# Side-chain swaps in a nanobody designed against a flavin reductase family protein

Target, a flavin reductase family protein from Eubacteriales: MHTFQKKDKTVLTMNPFDKIGKQWMLITSGDEDKANTMTASWGGVGVLWGSDVVYIFVRQSRYTKEFIDKTGHFSISFLGEEYRKALQHLGTVSGRDGDKISEAGVSVAYENGIPYIDEAELVLTCTALSATDITMDQMLDAEIEPKWYADGDLHTMYVGKIEEILVR

Starting nanobody, numbered sequentially like the target: QVQLVESGGGLVQAGGSLRLSCAASGSTDDIAIMGWYRQAPGKQRELVATISVLDIIKYADSVKGRFTISRDNAKNTVYLQMNSLKPEDTAVYYCRHDLWYFGMWDPYWGQGTQVTVSS

All structures and outcomes below are computed predictions, and none has been confirmed by experiment.

## 1. D29S+I31Y

Both swaps fall in the nanobody's CDR1, where D29 makes a backbone hydrogen bond to the target's Q88 and I31 only grazes that residue. The variant underperforms the starting design in silico. It cannot be placed reliably on the target, so the cause is unclear, and the starting sequence remains the working design.

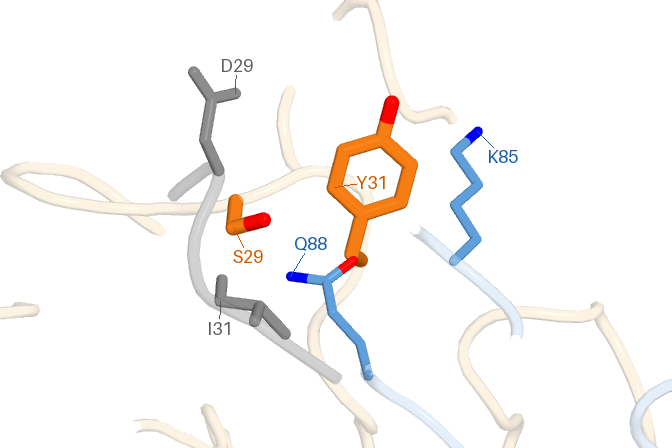
D29S+I31Y laid onto the earlier pose near target K85 and Q88, with old side chains gray, new ones orange and target residues blue. Dashes in these pictures mark polar contacts in a single prediction; a bond that most other predictions lack is treated as absent in the text.

## 2. L54F+F102N

L54 of CDR2 nestles among the target's helical residues K85, A86, H89 and A104, while F102 of CDR3 forms a backbone hydrogen bond with target W42. In silico, the pair underperforms the working design. No dependable pose emerges. A rigid ring may fit poorly where leucine sat, although F102N could also contribute.

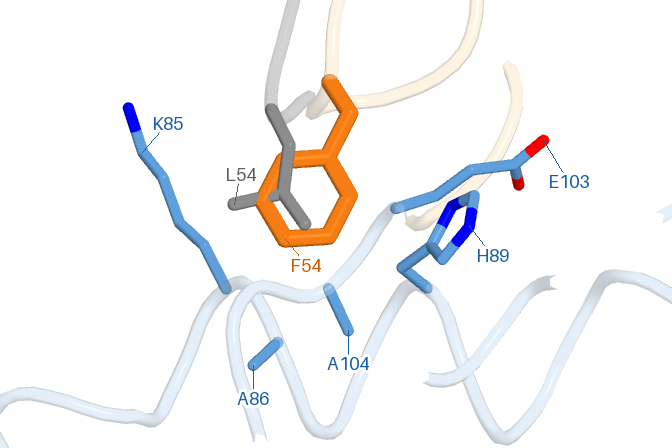
L54F beside target K85, A86, H89, E103 and A104.

## 3. I56V+F102S

In CDR2, I56 rests against the target's H89 and E103. The second swap again replaces F102, the backbone partner of target W42. This variant outperforms the working design in silico, and both swaps are carried forward. Valine keeps both contacts with one carbon fewer, and serine preserves the bond to W42. These unchanged contacts do not explain the gain.

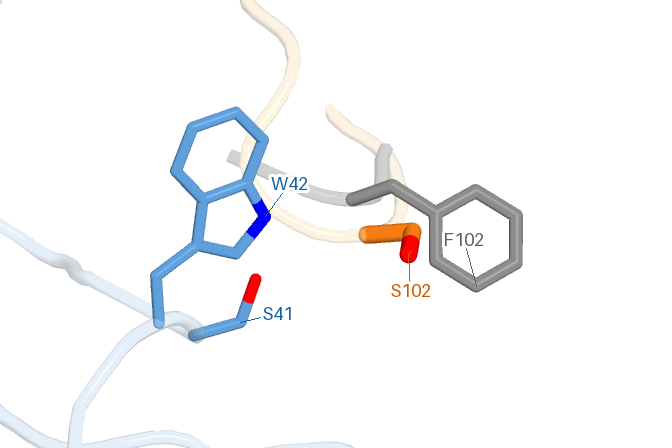
F102S with target S41 and W42.

## 4. I33Y+L99E

I33 of CDR1 lies against the target's T92 and V93, whereas L99 of CDR3 has no lasting contact. The variant underperforms in silico and is set aside.

Y33 reaches only T92, and E99 remains unengaged. The nanobody's M104 and W105 gain contacts with target R59 and G91, respectively, but D29 loses its bond to Q88 and A32 leaves T92. The larger tyrosine may unseat CDR1, though the new charge at 99 cannot be excluded as a cause.

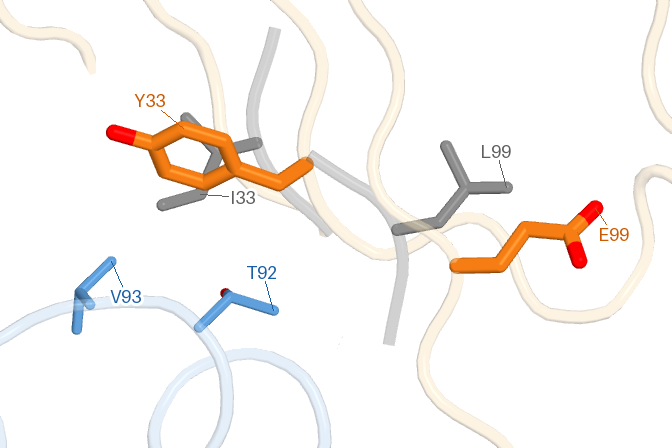
I33Y+L99E near target T92 and V93.

## 5. S52L+V53N

These neighbors in CDR2 face one target helix, with S52 hydrogen bonding to H89 and V53 leaning on K85. Replacing them yields a variant that underperforms in silico by a wide margin and has no reliable placement. Leucine lacks serine's hydroxyl, and asparagine puts a polar amide where valine offered a nonpolar surface. Either change could be responsible.

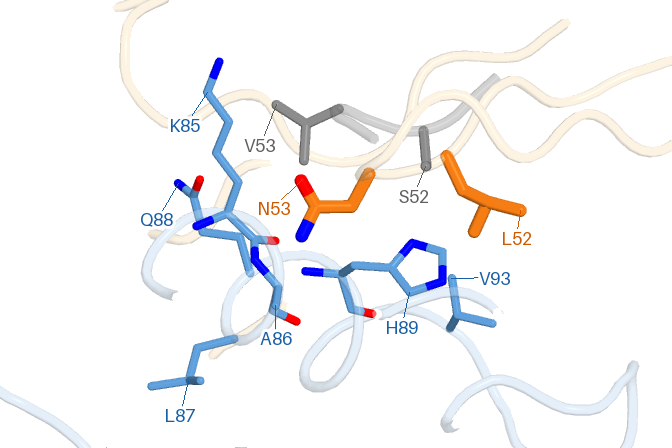
S52L+V53N laid onto the earlier pose, near target K85, Q88, H89 and V93.

## 6. Y101E+M104Q

Within CDR3, Y101 makes no persistent contact and M104 touches the target's W148. The new sequence outperforms the working design in silico and takes its place.

Q104 stays against W148 and adds a hydrogen bond to target R59, while E101 remains free of steady contacts. Glutamine has roughly methionine's reach but ends in an amide that can accept a bond from arginine. This plausibly accounts for the gain, although the two swaps are not tested separately.

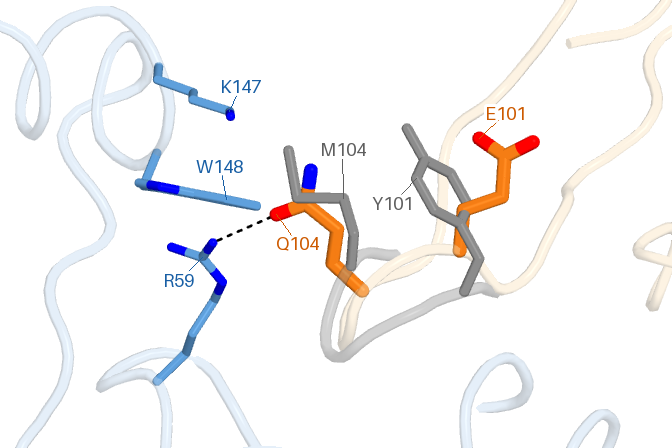
Y101E+M104Q with target R59, K147 and W148.

## 7. W105G+D106N

Further along CDR3, W105 lies against the target's T92, and D106 has no stable partner. The pair outperforms the working design in silico, so both swaps are kept.

Neither new residue holds a contact, but the nanobody's W100 now also reaches target Q88. Removing a bulky ring may let the loop settle differently around W100, and the loss of a negative charge at 106 may also matter.

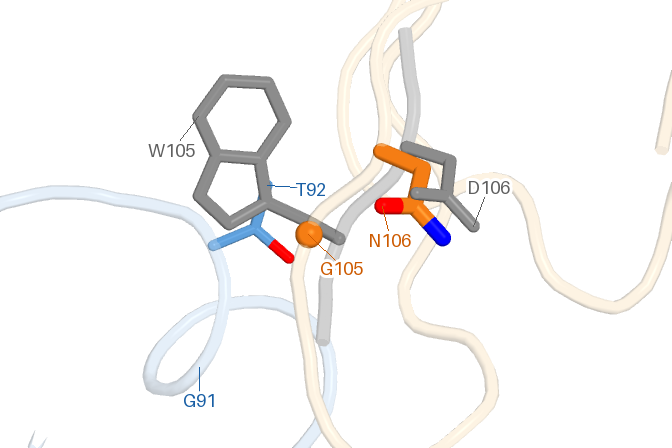
W105G+D106N near target G91 and T92.

## 8. S52A+D98S

S52 supplies the CDR2 hydrogen bond to target H89, and D98 of CDR3 sits against target T92. In silico, this variant underperforms heavily, and its position on the target is uncertain. Alanine removes only serine's hydroxyl, so together with round 5 the result suggests that the bond to H89 matters more than size alone. Shortening and neutralizing D98 may add to the loss.

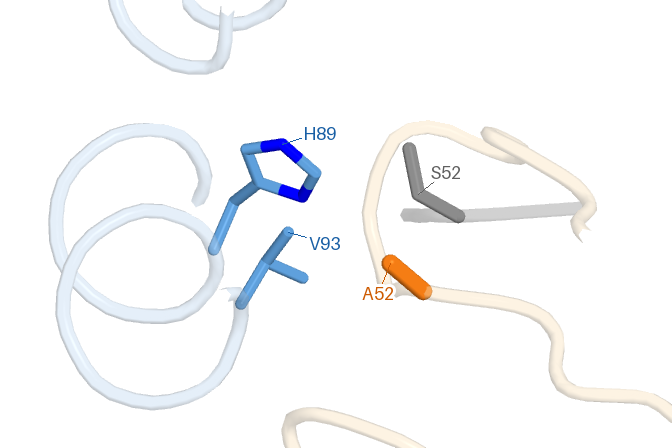
S52A beside target H89 and V93.

## 9. I33F+V53Y

Aromatic rings replace two branched residues: I33 of CDR1, which touches target T92 and V93, and V53 of CDR2, which touches target K85. The result underperforms the working design markedly in silico. With no trustworthy pose to inspect, crowding is only an inference, but it agrees with the I33Y variant of round 4.

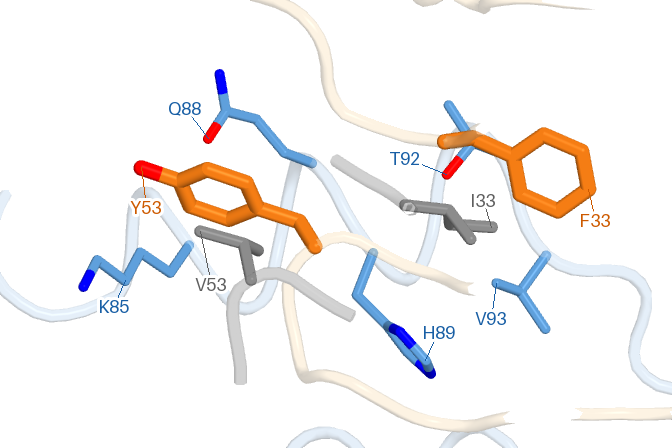
I33F+V53Y among target K85, Q88, H89, T92 and V93.

## 10. D30N+S102F

D30 of CDR1 just brushes the target's Q88. S102 of CDR3, which now rests on target W148, reverts to phenylalanine. The variant performs about level with the working design in silico and is not adopted.

N30 still skims Q88, and F102 also meets W148. Unless the swaps offset each other, position 102 accepts either a small polar or an aromatic side chain, which cautions against crediting serine for round 3.

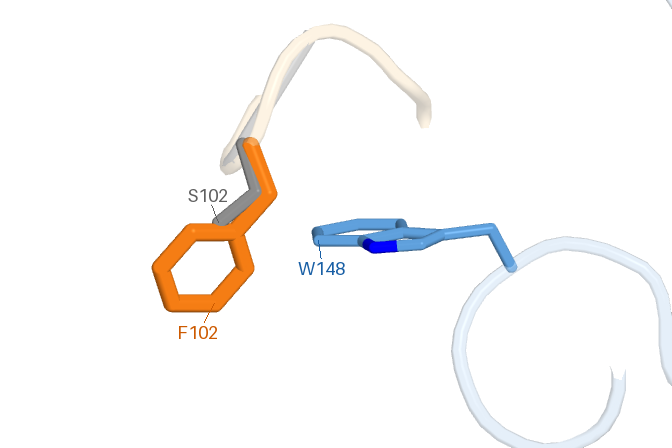
S102F next to target W148.

## 11. I33Y+G103L

I33, the CDR1 contact for target T92 and V93, changes alongside G103 of CDR3, whose backbone hydrogen bonds to target S41. This combination underperforms severely in silico.

The pose shifts, and Y33 again keeps only T92. L103 gives up S41 to lie against target R59 and form a backbone bond with it. Three other nanobody contacts disappear: L54 with A86, W100 with G91 and S102 with W148. Glycine may allow a close approach to S41 that leucine prevents, though I33Y could share the blame.

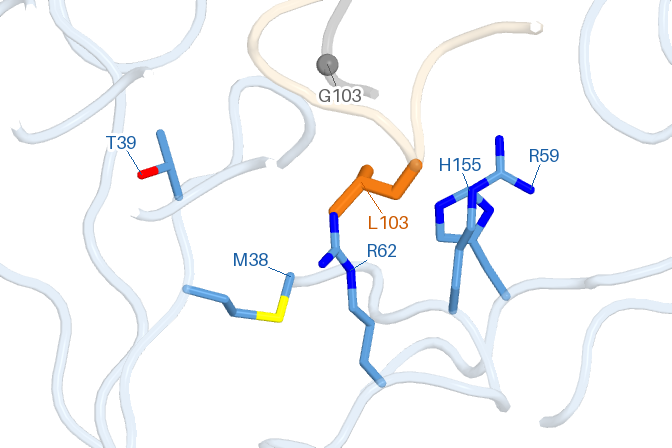
G103L with the old binder laid onto the new pose, near target T39, R59 and R62.

## 12. V56K+G103M

V56 of CDR2 touches the target's H89 and E103, and the nanobody's G103 bonds through its backbone to target S41. The variant underperforms in silico by a large margin, with no credible pose. Lysine could in principle pair with the target's glutamate, but no net benefit appears. Its length, or the side chain that methionine adds in place of glycine, may obstruct the fit.

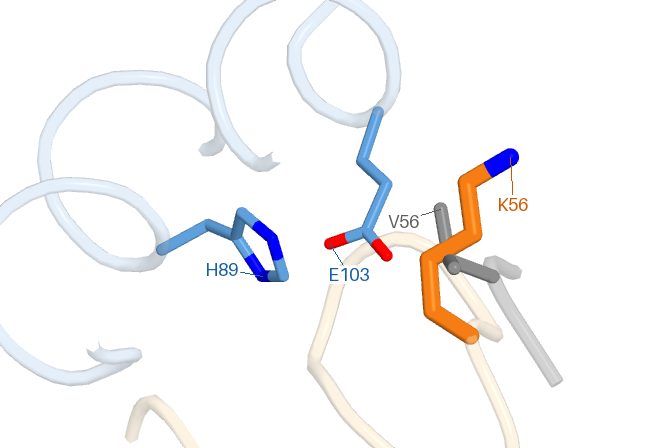
V56K beside target H89 and E103.

## 13. A32N+L54F

The small A32 of CDR1 fits against target Q88 and T92, while L54 of CDR2 contacts target K85, A86, H89 and A104. In silico, the variant underperforms substantially.

The nanobody adopts a different pose, in which N32 only skims Q88 and T92. F54 meets Q88 and H89, leaving three of leucine's four partners. As in round 2, the ring may be the wrong shape for this site, and asparagine may be too large for the alanine's place.

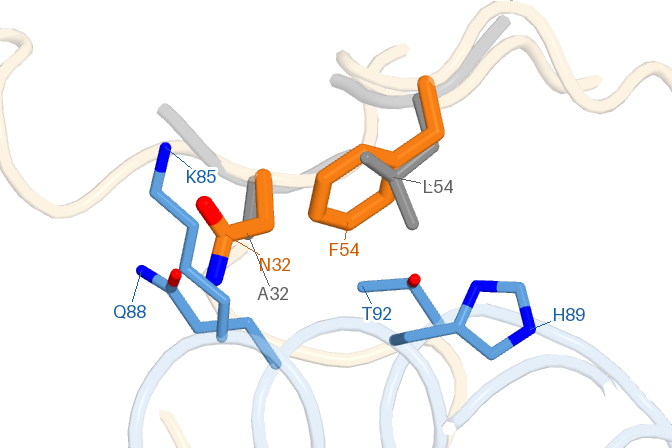
A32N+L54F with the old binder laid onto the new pose, near target K85, Q88, H89 and T92.

## 14. V56H+G103Y

This round puts rings at V56, which lies on target H89 and E103, and at the nanobody's G103, the partner of target S41. The pair underperforms the working design sharply in silico.

H56 retains both contacts, but Y103 loses S41 and only grazes target W148. In CDR3, S102 leaves W148 and Q104 loses its bond to R59. In CDR2, K58 trades a bond to the backbone of target D97 for a salt bridge with that residue. The losses cluster in CDR3, making the glycine swap the likelier cause.

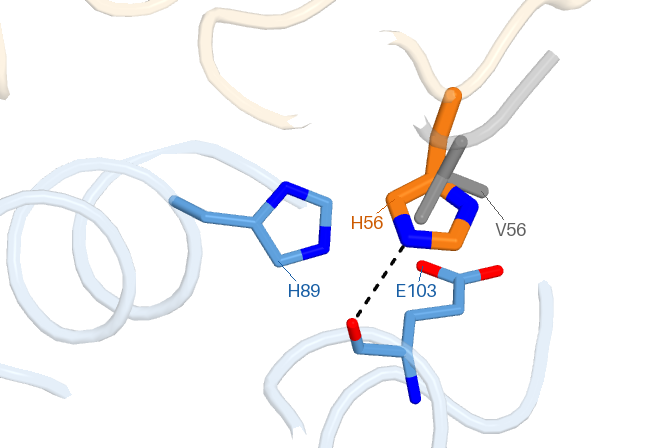
V56H against target H89 and E103.

## 15. L54R+W100R

Arginine replaces both L54, which contacts target K85, A86, H89 and A104, and W100 of CDR3, which spans target W24, T39, Q88 and G91. The variant underperforms greatly in silico and cannot be positioned with confidence. Flexible, charged side chains probably substitute poorly for these two well-connected hydrophobic residues, and R54 would also place a positive charge near K85.

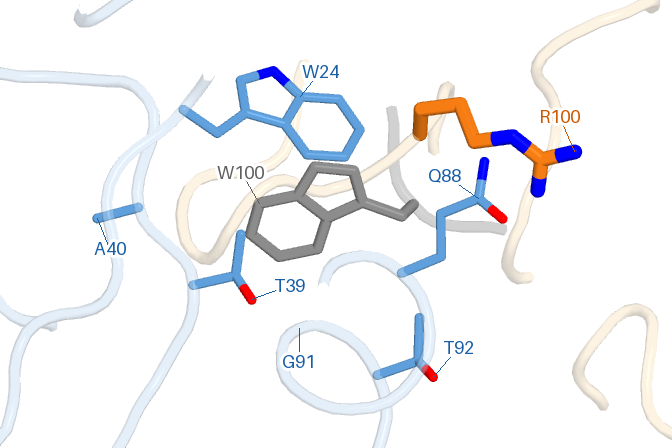
W100R among target W24, T39, A40, Q88, G91 and T92.

## 16. D29N+S52P

Both residues form hydrogen bonds, D29 of CDR1 a backbone bond with target Q88 and S52 of CDR2 a bond with target H89. In silico, the swaps underperform by a wide margin and leave the pose unresolved. Proline lacks the hydroxyl and constrains the backbone, consistent with the earlier losses at 52. The contribution of D29N is unknown.

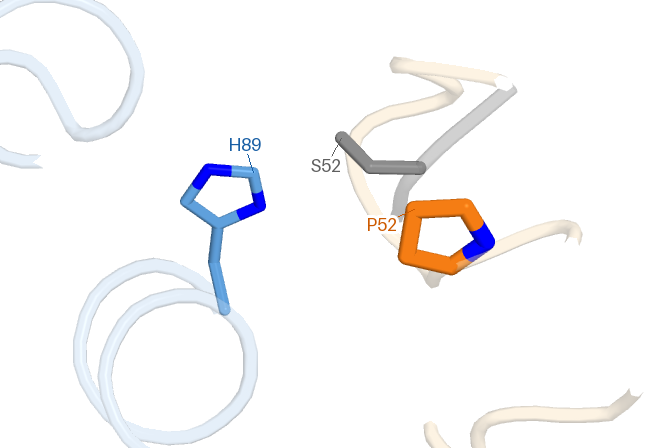
S52P beside target H89.

## 17. A32N+V56R

A32 sits against the target's Q88 and T92, and V56 against its H89 and E103. The variant underperforms considerably in silico.

In a shifted pose, R56 forms a salt bridge with E103 and touches target V93 and D97, while N32 moves to target W24. The nanobody's K58 gains a salt bridge with D97, and V53 reaches Q88 and H89. However, D29 loses Q88, I33 loses V93 and L54 loses K85. The new charge pairs apparently cannot compensate for the disturbed fit along the helix.

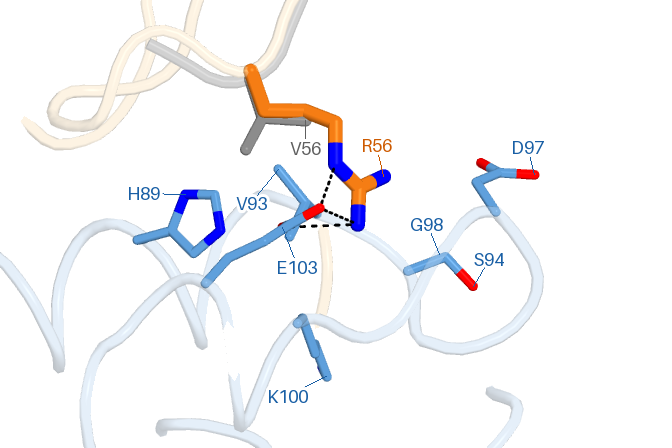
V56R with the old binder laid onto the new pose, near target H89, V93, D97 and E103.

## 18. D30V+V53T

D30 of CDR1 makes glancing contact with target Q88, and V53 of CDR2 rests on target K85. This pair underperforms the working design strongly in silico.

V30 still only brushes Q88, and T53 makes just faint contact with K85 and Q88. Threonine resembles valine in shape but exchanges a methyl for a hydroxyl, which may suit lysine's hydrocarbon stem less well. These modest contact changes do not fully explain so large a loss.

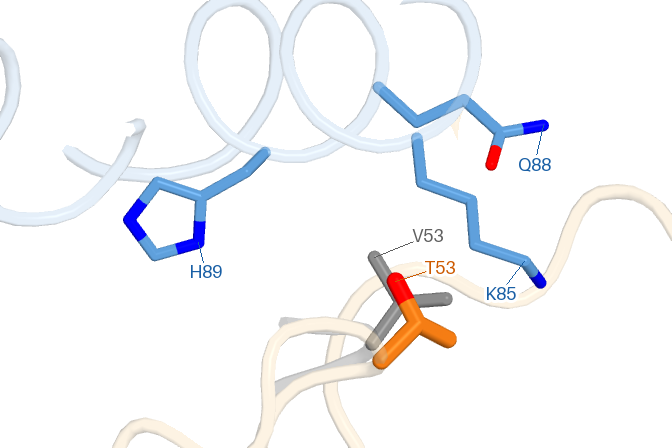
V53T near target K85, Q88 and H89.

## The final design

The best design is the one reached in round 7, carrying I56V+Y101E+F102S+M104Q+W105G+D106N. It far outperforms the starting nanobody in silico, and its interface is predicted with moderate confidence.

Final sequence: QVQLVESGGGLVQAGGSLRLSCAASGSTDDIAIMGWYRQAPGKQRELVATISVLDVIKYADSVKGRFTISRDNAKNTVYLQMNSLKPEDTAVYYCRHDLWESGQGNPYWGQGTQVTVSS

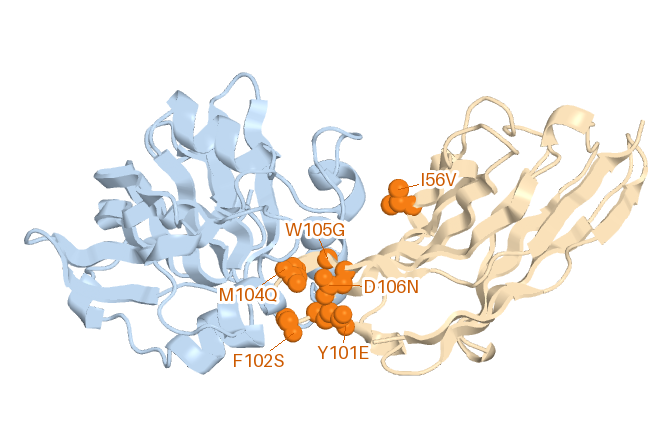
The final complex, with the target pale blue, the binder pale orange and the side chains that differ from the start as orange spheres.

## What the predictions favor

Because every round pairs two swaps, preferences at single positions remain inferences. Along the target's surface from K85 to V93, the predictions favor compact nonpolar side chains on the nanobody: A32, I33, V53, L54 and V56. These are accompanied by hydrogen bonds from S52 to H89 and from D29 to Q88, while K58 engages target D97 and E103.

In CDR3, they favor a broad aromatic residue, W100, across target W24, T39, Q88 and G91, with D98 against T92. Glycine at 103 preserves the bond to target S41, and glutamine at 104 both bonds to R59 and touches W148. Position 102 appears tolerant, and positions 101, 105 and 106 need no steady target contact.

The predictions argue against aromatic rings at 33, 53 or 54, polar replacements at 32 or 53, loss of the hydroxyl at 52, and bulky side chains at 103. They also disfavor long, positively charged residues at 54, 56 or 100, even where a new salt bridge forms.